Biochemist: The target is the bacterial ribosomal subunit interface protein, possibly just one domain of it, and the binder is a nanobody. Residues are numbered sequentially along each chain shown.

Target sequence: MHLSIFTKKLTDIEKDLLETYLKTKTPRLEKFLTEFDEDAVKLQVIAEKFINKNAYKVEMILEIPKIGNKPLCASEDSRDLQKAVDLAKDKLVEQIKKGMDLLHHQNQRAT
Starting nanobody: DVQLVESGGGLVQAGGSLRVSCAASGRTASTYDMGWFRQAPGKEREFVAAIRSGERITYYADSVKGRFTISRDSAKNTVYLQMNSLKPEDTAVYYCAAIRELRSYGIDSASKYNYWGQGTQVTVSS

Predicted starting complex, target first:
């Protein structure tokens, strides 16, 4: 899986926390995606700090071959950067599970 | 301990594409975090993109997100910057930079990089 990280208004410490934390979480996504070529699976993570609200928004955009005609997207806000990551990841996992179920049903019918 | 040589710069029309390369010399080049920076006349050097050593983790400046792609060919000790949908604002000297495989929370900061190439000119005409 290719991981692209994009940040807006995060401090250097927050950027390091984000990367370190994502490394502990991306294996949880990858285990649902083992049937795909690693080079074809792309995850973008976008984290923005809203200073006036003292909050973070984390968006995850996942491109997977053969699942739908557009990337899977999940976005969550929290005052805690790690919690925003967890919430967005959990939403993305649910979308992956639904997309995989649909793909496997289609393959069963296509025989 | 690493020497960096950029190539592939040139003149291209707006909306076009260009690929710049950074050839690294030395047996440890694949163990470096690598970055692309650019400098337009009269401006400070700005971050463009970076790639972590030994990992599939990349970073991009907001101004190039979705248009530029950084990649590494470890067999050739080369880092590429594929530039698509080029704009006149992308006109600059593009510099390749390297830092040893230190986990650095300043990967987008030019001051953190120890090794620099001489640059390659990219000119985007309207």
């Amino acid at each position: 899986m290719h991981l692209s990280i994009f940040t807006k208004k995060l401090t250097d410490i927050e950027k390091d926390l984000l990367e370190t934390y994502l490394k502990t979480k991306t294996p949880r996504l990858e285990k649902f995606l083992t049937e795909f070529d690693e080079d074809a699976v792309k995850l973008q993570v976008i984290a923005e700090k809203f200073i006036n609200k003292n909050a973070y928004k984390v968006e995850m955009i996942l491109e997977i071959p053969k699942i739908g005609n557009k990337p899977l997207c999940a976005s969550e806000d929290s005052r805690d950067l790690q919690k925003a990551v967890d919430l967005a990841k959990d939403k993305l996992v649910e979308q992956i599970k639904k997309g995989m179920d649909l793909l496997h049903h289609q393959n069963q019918r296509a025989t | 301990d690493v020497q960096l040589v950029e190539s592939g710069g040139g003149l291209v029309q707006a909306g076009g594409s260009l690929r710049v390369s950074c050839a690294a010399s030395g047996r440890t080049a694949s163990t470096y975090d690598m970055g692309w920076f650019r400098q337009a006349p009269g401006k400070e050097r700005e971050f463009v993109a970076a790639i972590r050593s030994g990992e599939r983790i990349t970073y991009y400046a907001d101004s190039v997100k979705g248009r530029f792609t950084i990649s590494r060919d470890s067999a050739k000790n080369t880092v590429y910057l594929q530039m698509n949908s080029l704009k006149p604002e992308d006109t600059a000297v593009y510099y390749c930079a390297a830092i040893r495989e230190l986990r650095s929370y300043g990967i987008d900061s030019a001051s953190k990089y120890n090794y620099w190439g001489q640059g390659t000119q990219v000119t985007v005409s309207s």

Structural biologist: Every structure and every effect on binding here is computed, not measured: each call rests on how a structure prediction model scored the interface.

Biochemist: Step 1 changes the binder's second binding loop, CDR2, with R52L/R56I. What happens?

Structural biologist: The double mutant scores below the start, so the start remains the best design so far. Neither version has a confidently placed interface, so no contacts can be compared. Two positive charges give way to two greasy side chains, and the loss may reflect that, but the mutations can't be separated.

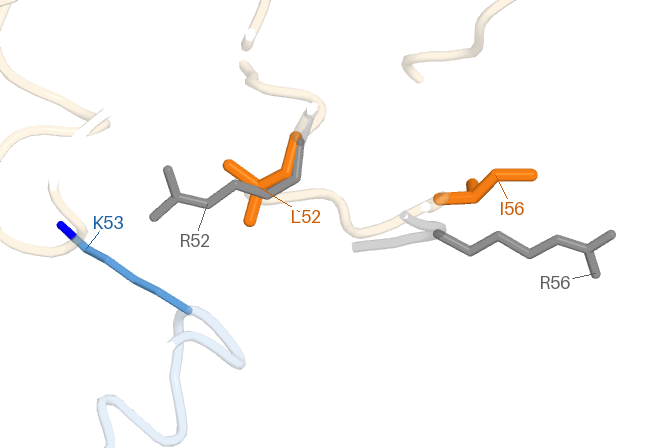
Close-up of R52L/R56I with the old binder laid onto the new pose and the target's Lys53 drawn; the old side chains are gray, the new ones orange and the target's residue blue. Throughout, dashed lines are the polar contacts of just the one model drawn; the description keeps to bonds found in a majority of the models.

Biochemist: Step 2 goes back to the start and makes R56N/Y59F, also in CDR2.

Structural biologist: This pair is predicted to impair binding, and the start is kept. Asn56 is polar but uncharged, and Phe59 is tyrosine without its hydroxyl. The placement is still uncertain, so the model offers no contact to explain the drop.

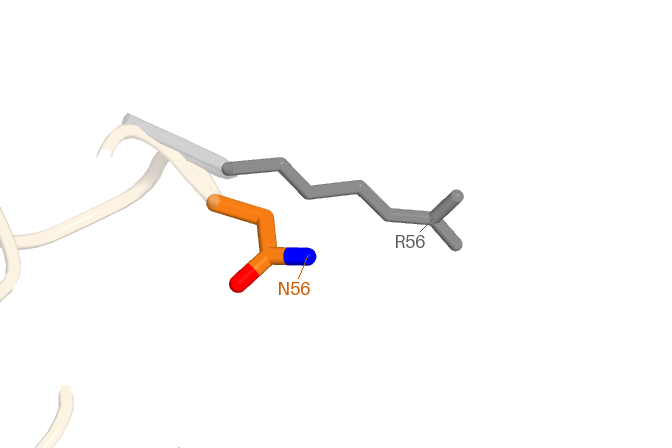
Close-up of R56N with the old binder laid onto the new pose; no target residue is close enough to be drawn.

Biochemist: Step 3 is a single mutation in the same loop, E55L.

Structural biologist: It scores below the start, which stays in place. An acidic side chain becomes a greasy one, but without a reliable pose there is no telling what either side chain meets on the target.

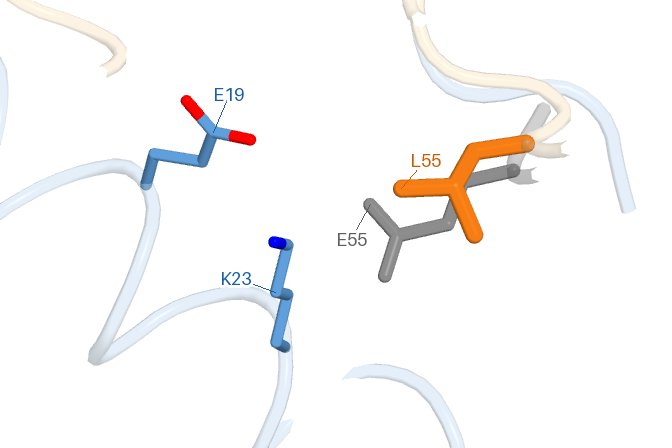
Close-up of E55L, with the target's Glu19 and Lys23 drawn.

Biochemist: Step 4 tests position 56 alone, with R56L.

Structural biologist: Worse again by prediction, and the start carries on. Because this is a single mutation, the result belongs to leucine itself: it is a poorer choice than arginine here. The reason stays open, since the pose is no more certain than before.

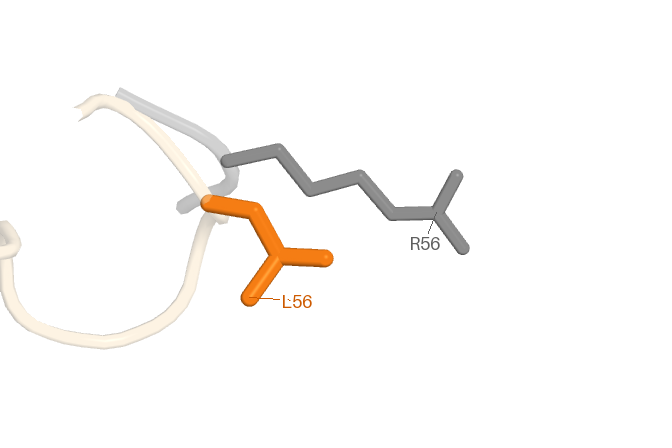
Close-up of R56L with the old binder laid onto the new pose; no target residue is close enough to be drawn.

Biochemist: Step 5 pairs E55Q in CDR2 with S104A in the third loop, CDR3.

Structural biologist: This one scores above the start and becomes the best design so far. It also gives the first confident interface. Gln55 only grazes the target's Lys23, while Ala104 packs against Asp16 and Glu19 and its backbone hydrogen-bonds to Asp16. Ala104 makes the fuller contacts, but the mutations came together, so neither can claim the gain.

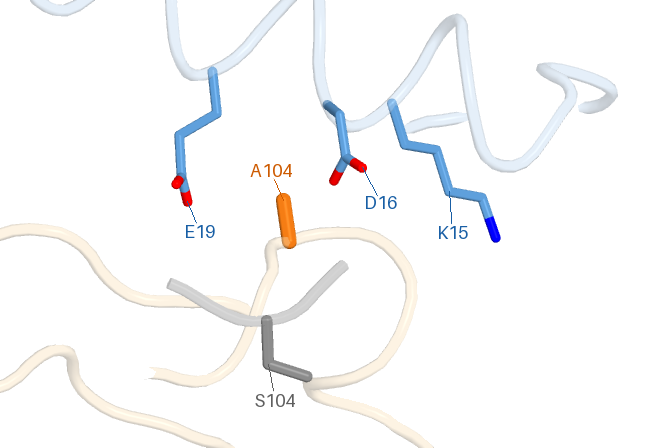
Close-up of S104A with the old binder laid onto the new pose, and the target's Lys15, Asp16 and Glu19 drawn.

Biochemist: Step 6 returns to position 56 with R56Y, on that new background.

Structural biologist: It is predicted to improve binding, and it is carried forward. Arg56 packed against the target's Met1, His2 and Glu38 and formed salt bridges with Glu38 and Asp39. Tyr56 keeps only the packing on His2 and the backbone-to-backbone hydrogen bond with Leu3, and Tyr59 stops packing on Glu19. A count of contacts would therefore point the other way. Perhaps an aromatic ring simply suits His2 better, but that is a guess.

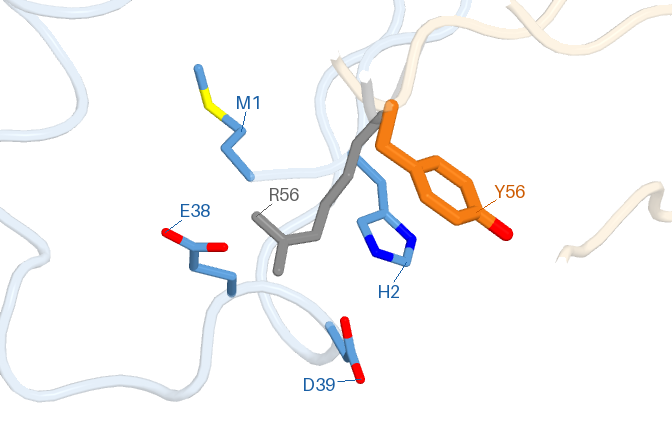
Close-up of R56Y, with the target's Met1, His2, Glu38 and Asp39 drawn.

Biochemist: Step 7 changes CDR3 twice, with R100K/Y105G.

Structural biologist: The pair scores above the previous version and is the new best design so far. Position 100 has no steady contact with the target before or after. At 105, tyrosine's packing on Asp12 disappears, and the backbone of Gly105 hydrogen-bonds to Asp16 instead. Next door, Ala104 now also packs on Lys15. Removing a bulky side chain may make room for this, though R100K can't be ruled out as a contributor.

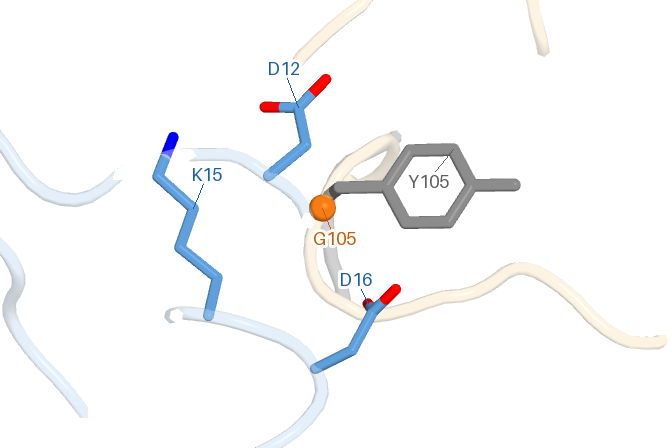
Close-up of Y105G, with the target's Asp12, Lys15 and Asp16 drawn.

Biochemist: Step 8 is A104H, a single mutation in the middle of that CDR3 contact.

Structural biologist: It scores far below the best design so far, which is kept. Yet His104 retains alanine's packing on Lys15 and Glu19 and its backbone hydrogen bond to Asp16, and its side chain adds a hydrogen bond to the backbone of Lys15. The contacts don't account for the fall. The larger side chain may cost more to fit than it returns.

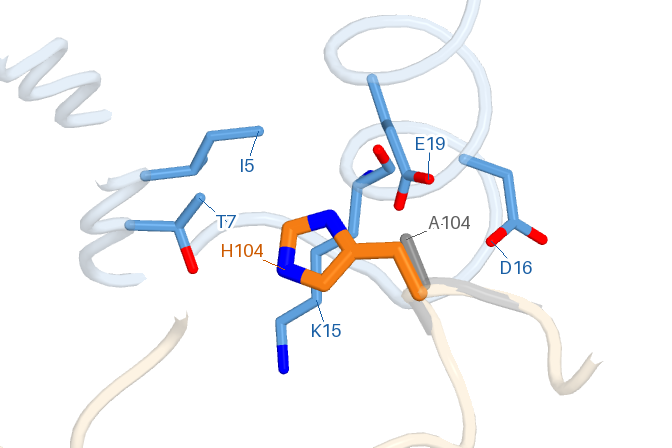
Close-up of A104H, with the target's Ile5, Thr7, Lys15, Asp16 and Glu19 drawn.

Biochemist: Step 9 tries R52Y in CDR2.

Structural biologist: The prediction is weaker binding, so Arg52 stays. Arg52 forms a salt bridge with the target's Glu19. Tyr52 still reaches Glu19, by packing and a hydrogen bond, but it has no positive charge to offer an acidic partner, which is the likely reason. Elsewhere, Arg103 no longer packs on Asp16.

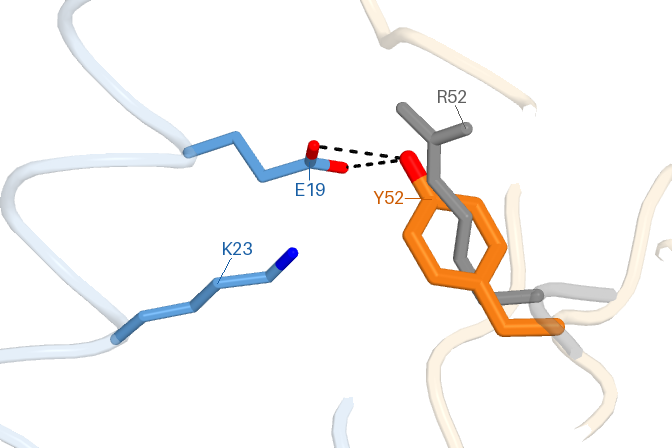
Close-up of R52Y, with the target's Glu19 and Lys23 drawn.

Biochemist: Step 10 combines Y56R with T58E, both in CDR2.

Structural biologist: It scores below the best design so far and is dropped. Arg56 regains its salt bridges with Glu38 and Asp39. Thr58, however, uses its side chain to hydrogen-bond to Ser4 and to the backbone of Leu3, and Glu58 loses both, keeping only the backbone pairing with Leu3 and Ile5. Those losses may weigh in, but so may arginine at 56, which also trailed tyrosine in step 6.

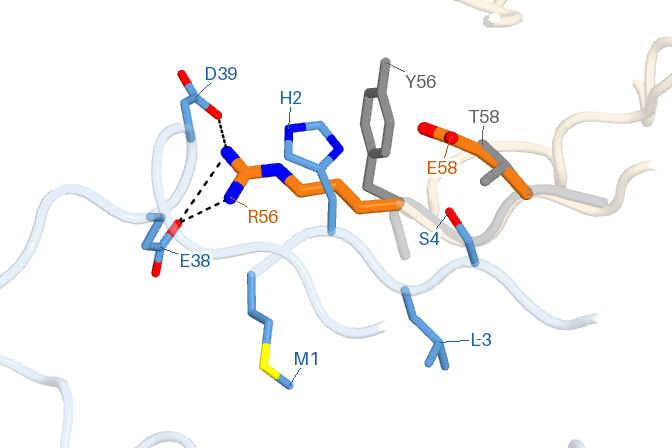
Close-up of Y56R/T58E, with the target's Met1, His2, Leu3, Ser4, Glu38 and Asp39 drawn.

Biochemist: Step 11 is R52I/Y56L.

Structural biologist: Predicted binding falls a long way, and the best design so far is unchanged. The confident placement goes too, and with it arginine's salt bridge to Glu19 and tyrosine's contacts with His2 and Leu3. Neither isoleucine nor leucine can supply a charge or an aromatic ring, which fits the result, though the shares can't be divided.

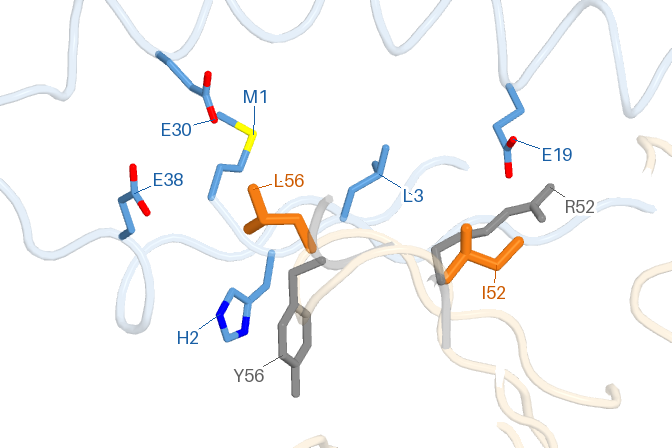
Close-up of R52I/Y56L laid onto the earlier design's pose, with the target's Met1, His2, Leu3, Glu19, Glu30 and Glu38 drawn.

Biochemist: Step 12 moves to CDR3 with R103K/G105Y.

Structural biologist: This scores below the best design so far, so both original residues stay. Arg103 packs on Asp16 and forms a salt bridge with it; Lys103 keeps the packing but not the salt bridge. Tyr105 packs on Asp12 and Asp16, but the backbone hydrogen bond from 105 is gone, and Ala104 no longer packs on Lys15. Either change could be responsible. The tyrosine result does agree with step 7, where leaving tyrosine went with a gain.

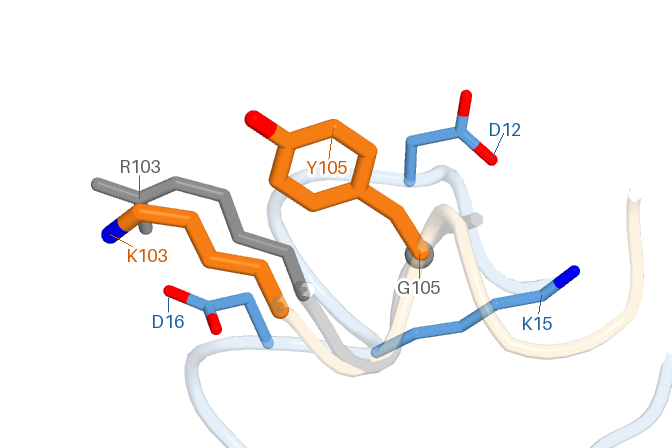
Close-up of R103K/G105Y, with the target's Asp12, Lys15 and Asp16 drawn.

Biochemist: Step 13 joins the two loops, with Y56G in CDR2 and G105R in CDR3.

Structural biologist: It lands far below the best design so far and isn't kept. The model no longer places the interface with confidence. Gly56 has no side chain to pack on His2, and Arg105 puts a large one where there was none. Its positive charge might look attractive beside acidic Asp12 and Asp16, but no reliable contact appears.

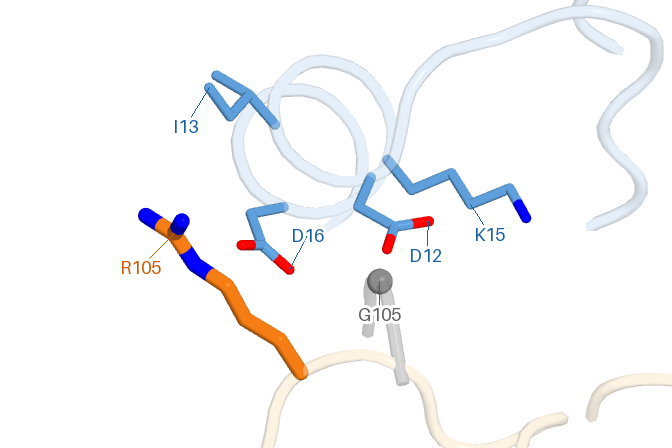
Close-up of G105R laid onto the earlier design's pose, with the target's Asp12, Ile13, Lys15 and Asp16 drawn.

Biochemist: Step 14 is R103K/G105E.

Structural biologist: Binding is predicted to be badly impaired, and the best design so far stands. Glu105 keeps the backbone hydrogen bond to Asp16 and packs on Asp12 and Asp16, but its negative charge sits close to theirs. Step 12 carried the same R103K and fell less far, so glutamate looks like a worse choice than tyrosine at 105. Repulsion between like charges is the probable reason.

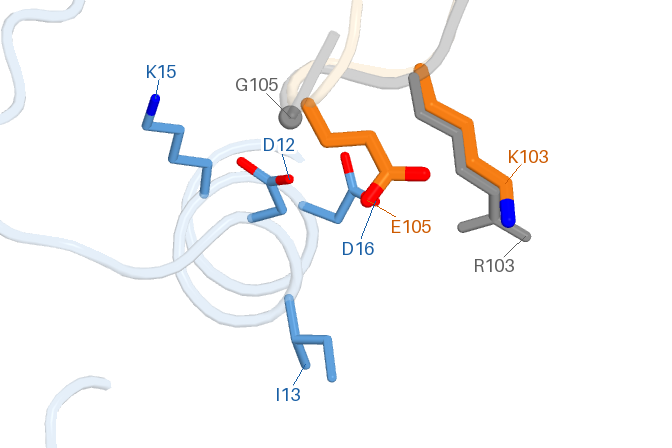
Close-up of R103K/G105E, with the target's Asp12, Ile13, Lys15 and Asp16 drawn.

Biochemist: Step 15 is Y56R/A104S, which puts back two of the starting residues.

Structural biologist: The score is far below the best design so far, and the pair is rejected. Arg56 recovers its salt bridges with Glu38 and Asp39, and Gln55 gains a hydrogen bond to Lys23. In CDR3, though, Ser104 hardly meets Asp16 and loses the backbone hydrogen bond, Arg103 loses both its packing and its salt bridge with Asp16, and the binder's Asp108 comes near the like-charged Asp12. The damage shows mostly in CDR3, but the two mutations remain entangled.

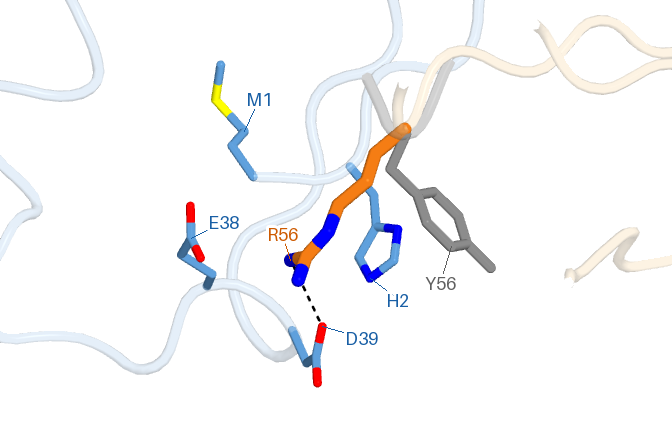
Close-up of Y56R, with the target's Met1, His2, Glu38 and Asp39 drawn.

Biochemist: Step 16 is I57L in CDR2 with R103A in CDR3.

Structural biologist: Another large predicted loss, so the best design so far holds. Ile57 packs on the target's Leu3, Ile5 and Lys23, and Arg103 has its salt bridge with Asp16; with the pair in place, neither position has a confident contact. Alanine can't replace arginine's charge. Leucine is as greasy as isoleucine, so its part in the loss is harder to judge.

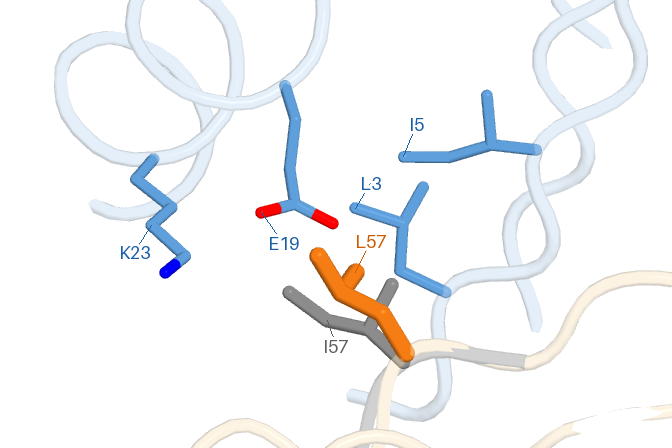
Close-up of I57L laid onto the earlier design's pose, with the target's Leu3, Ile5, Glu19 and Lys23 drawn.

Biochemist: Step 17 is I57T/G105A.

Structural biologist: It scores far below the best design so far and is not adopted. The confident interface disappears again, including the packing from 57 and the backbone hydrogen bond from 105. Threonine is more polar than isoleucine and so probably suits Leu3 and Ile5 less well, but G105A may share the blame.

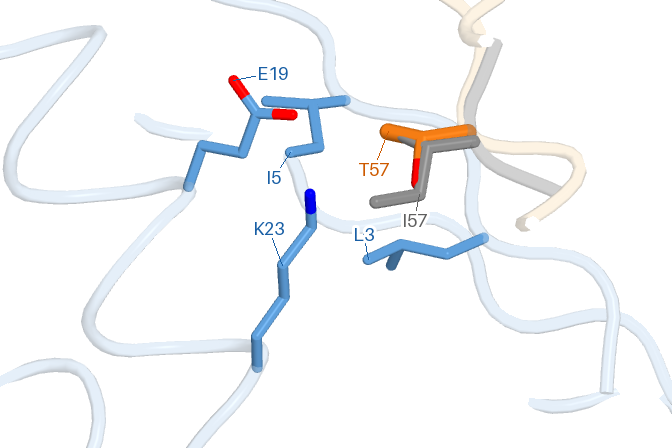
Close-up of I57T, with the target's Leu3, Ile5, Glu19 and Lys23 drawn.

Biochemist: So which design comes out on top?

Structural biologist: The one from step 7, carrying E55Q, R56Y, R100K, S104A and Y105G. It scores far above the start, with a confident predicted interface.

Overall best design: DVQLVESGGGLVQAGGSLRVSCAASGRTASTYDMGWFRQAPGKEREFVAAIRSGQYITYYADSVKGRFTISRDSAKNTVYLQMNSLKPEDTAVYYCAAIKELRAGGIDSASKYNYWGQGTQVTVSS

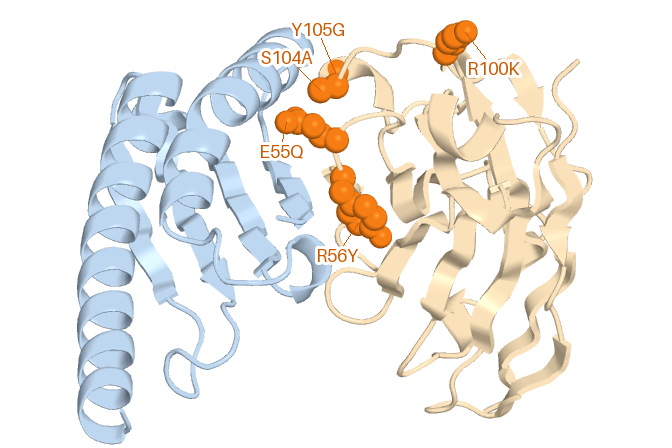
The whole final complex, with the target in pale blue, the binder in pale orange and the side chains that differ from the start as orange spheres.

Biochemist: What does this target want from a binder, then?

Structural biologist: The predictions favor a binder that serves two surfaces: the target's edge strand, from His2 to Phe6, and the acidic helix beside it, from Asp12 to Lys23.

On the strand, CDR2 does the work. They favor an aromatic tyrosine at 56, against His2; arginine there is worse on its own, despite its extra salt bridges. They favor greasy isoleucine at 57, over Leu3 and Ile5, and a small hydroxyl-bearing threonine at 58, though changes at both were tested only alongside others. Tyr59 packs on Ile5 and hydrogen-bonds to Glu19, while Tyr60 and Lys65 pack on Phe6.

On the helix, positive charge pays: Arg52 pairs with Glu19, where tyrosine alone is worse, and Arg103 pairs with Asp16, though it was changed only in company. Asp108 pairs with Lys15. Position 104 favors alanine, with histidine clearly costly and serine doubtful. Position 105 favors glycine, though no test isolates it.

Avoid negative charge at 105, near Asp12 and Asp16, and bulk at 104. And don't judge a mutation by the number of contacts it adds: A104H gains one and still scores far worse.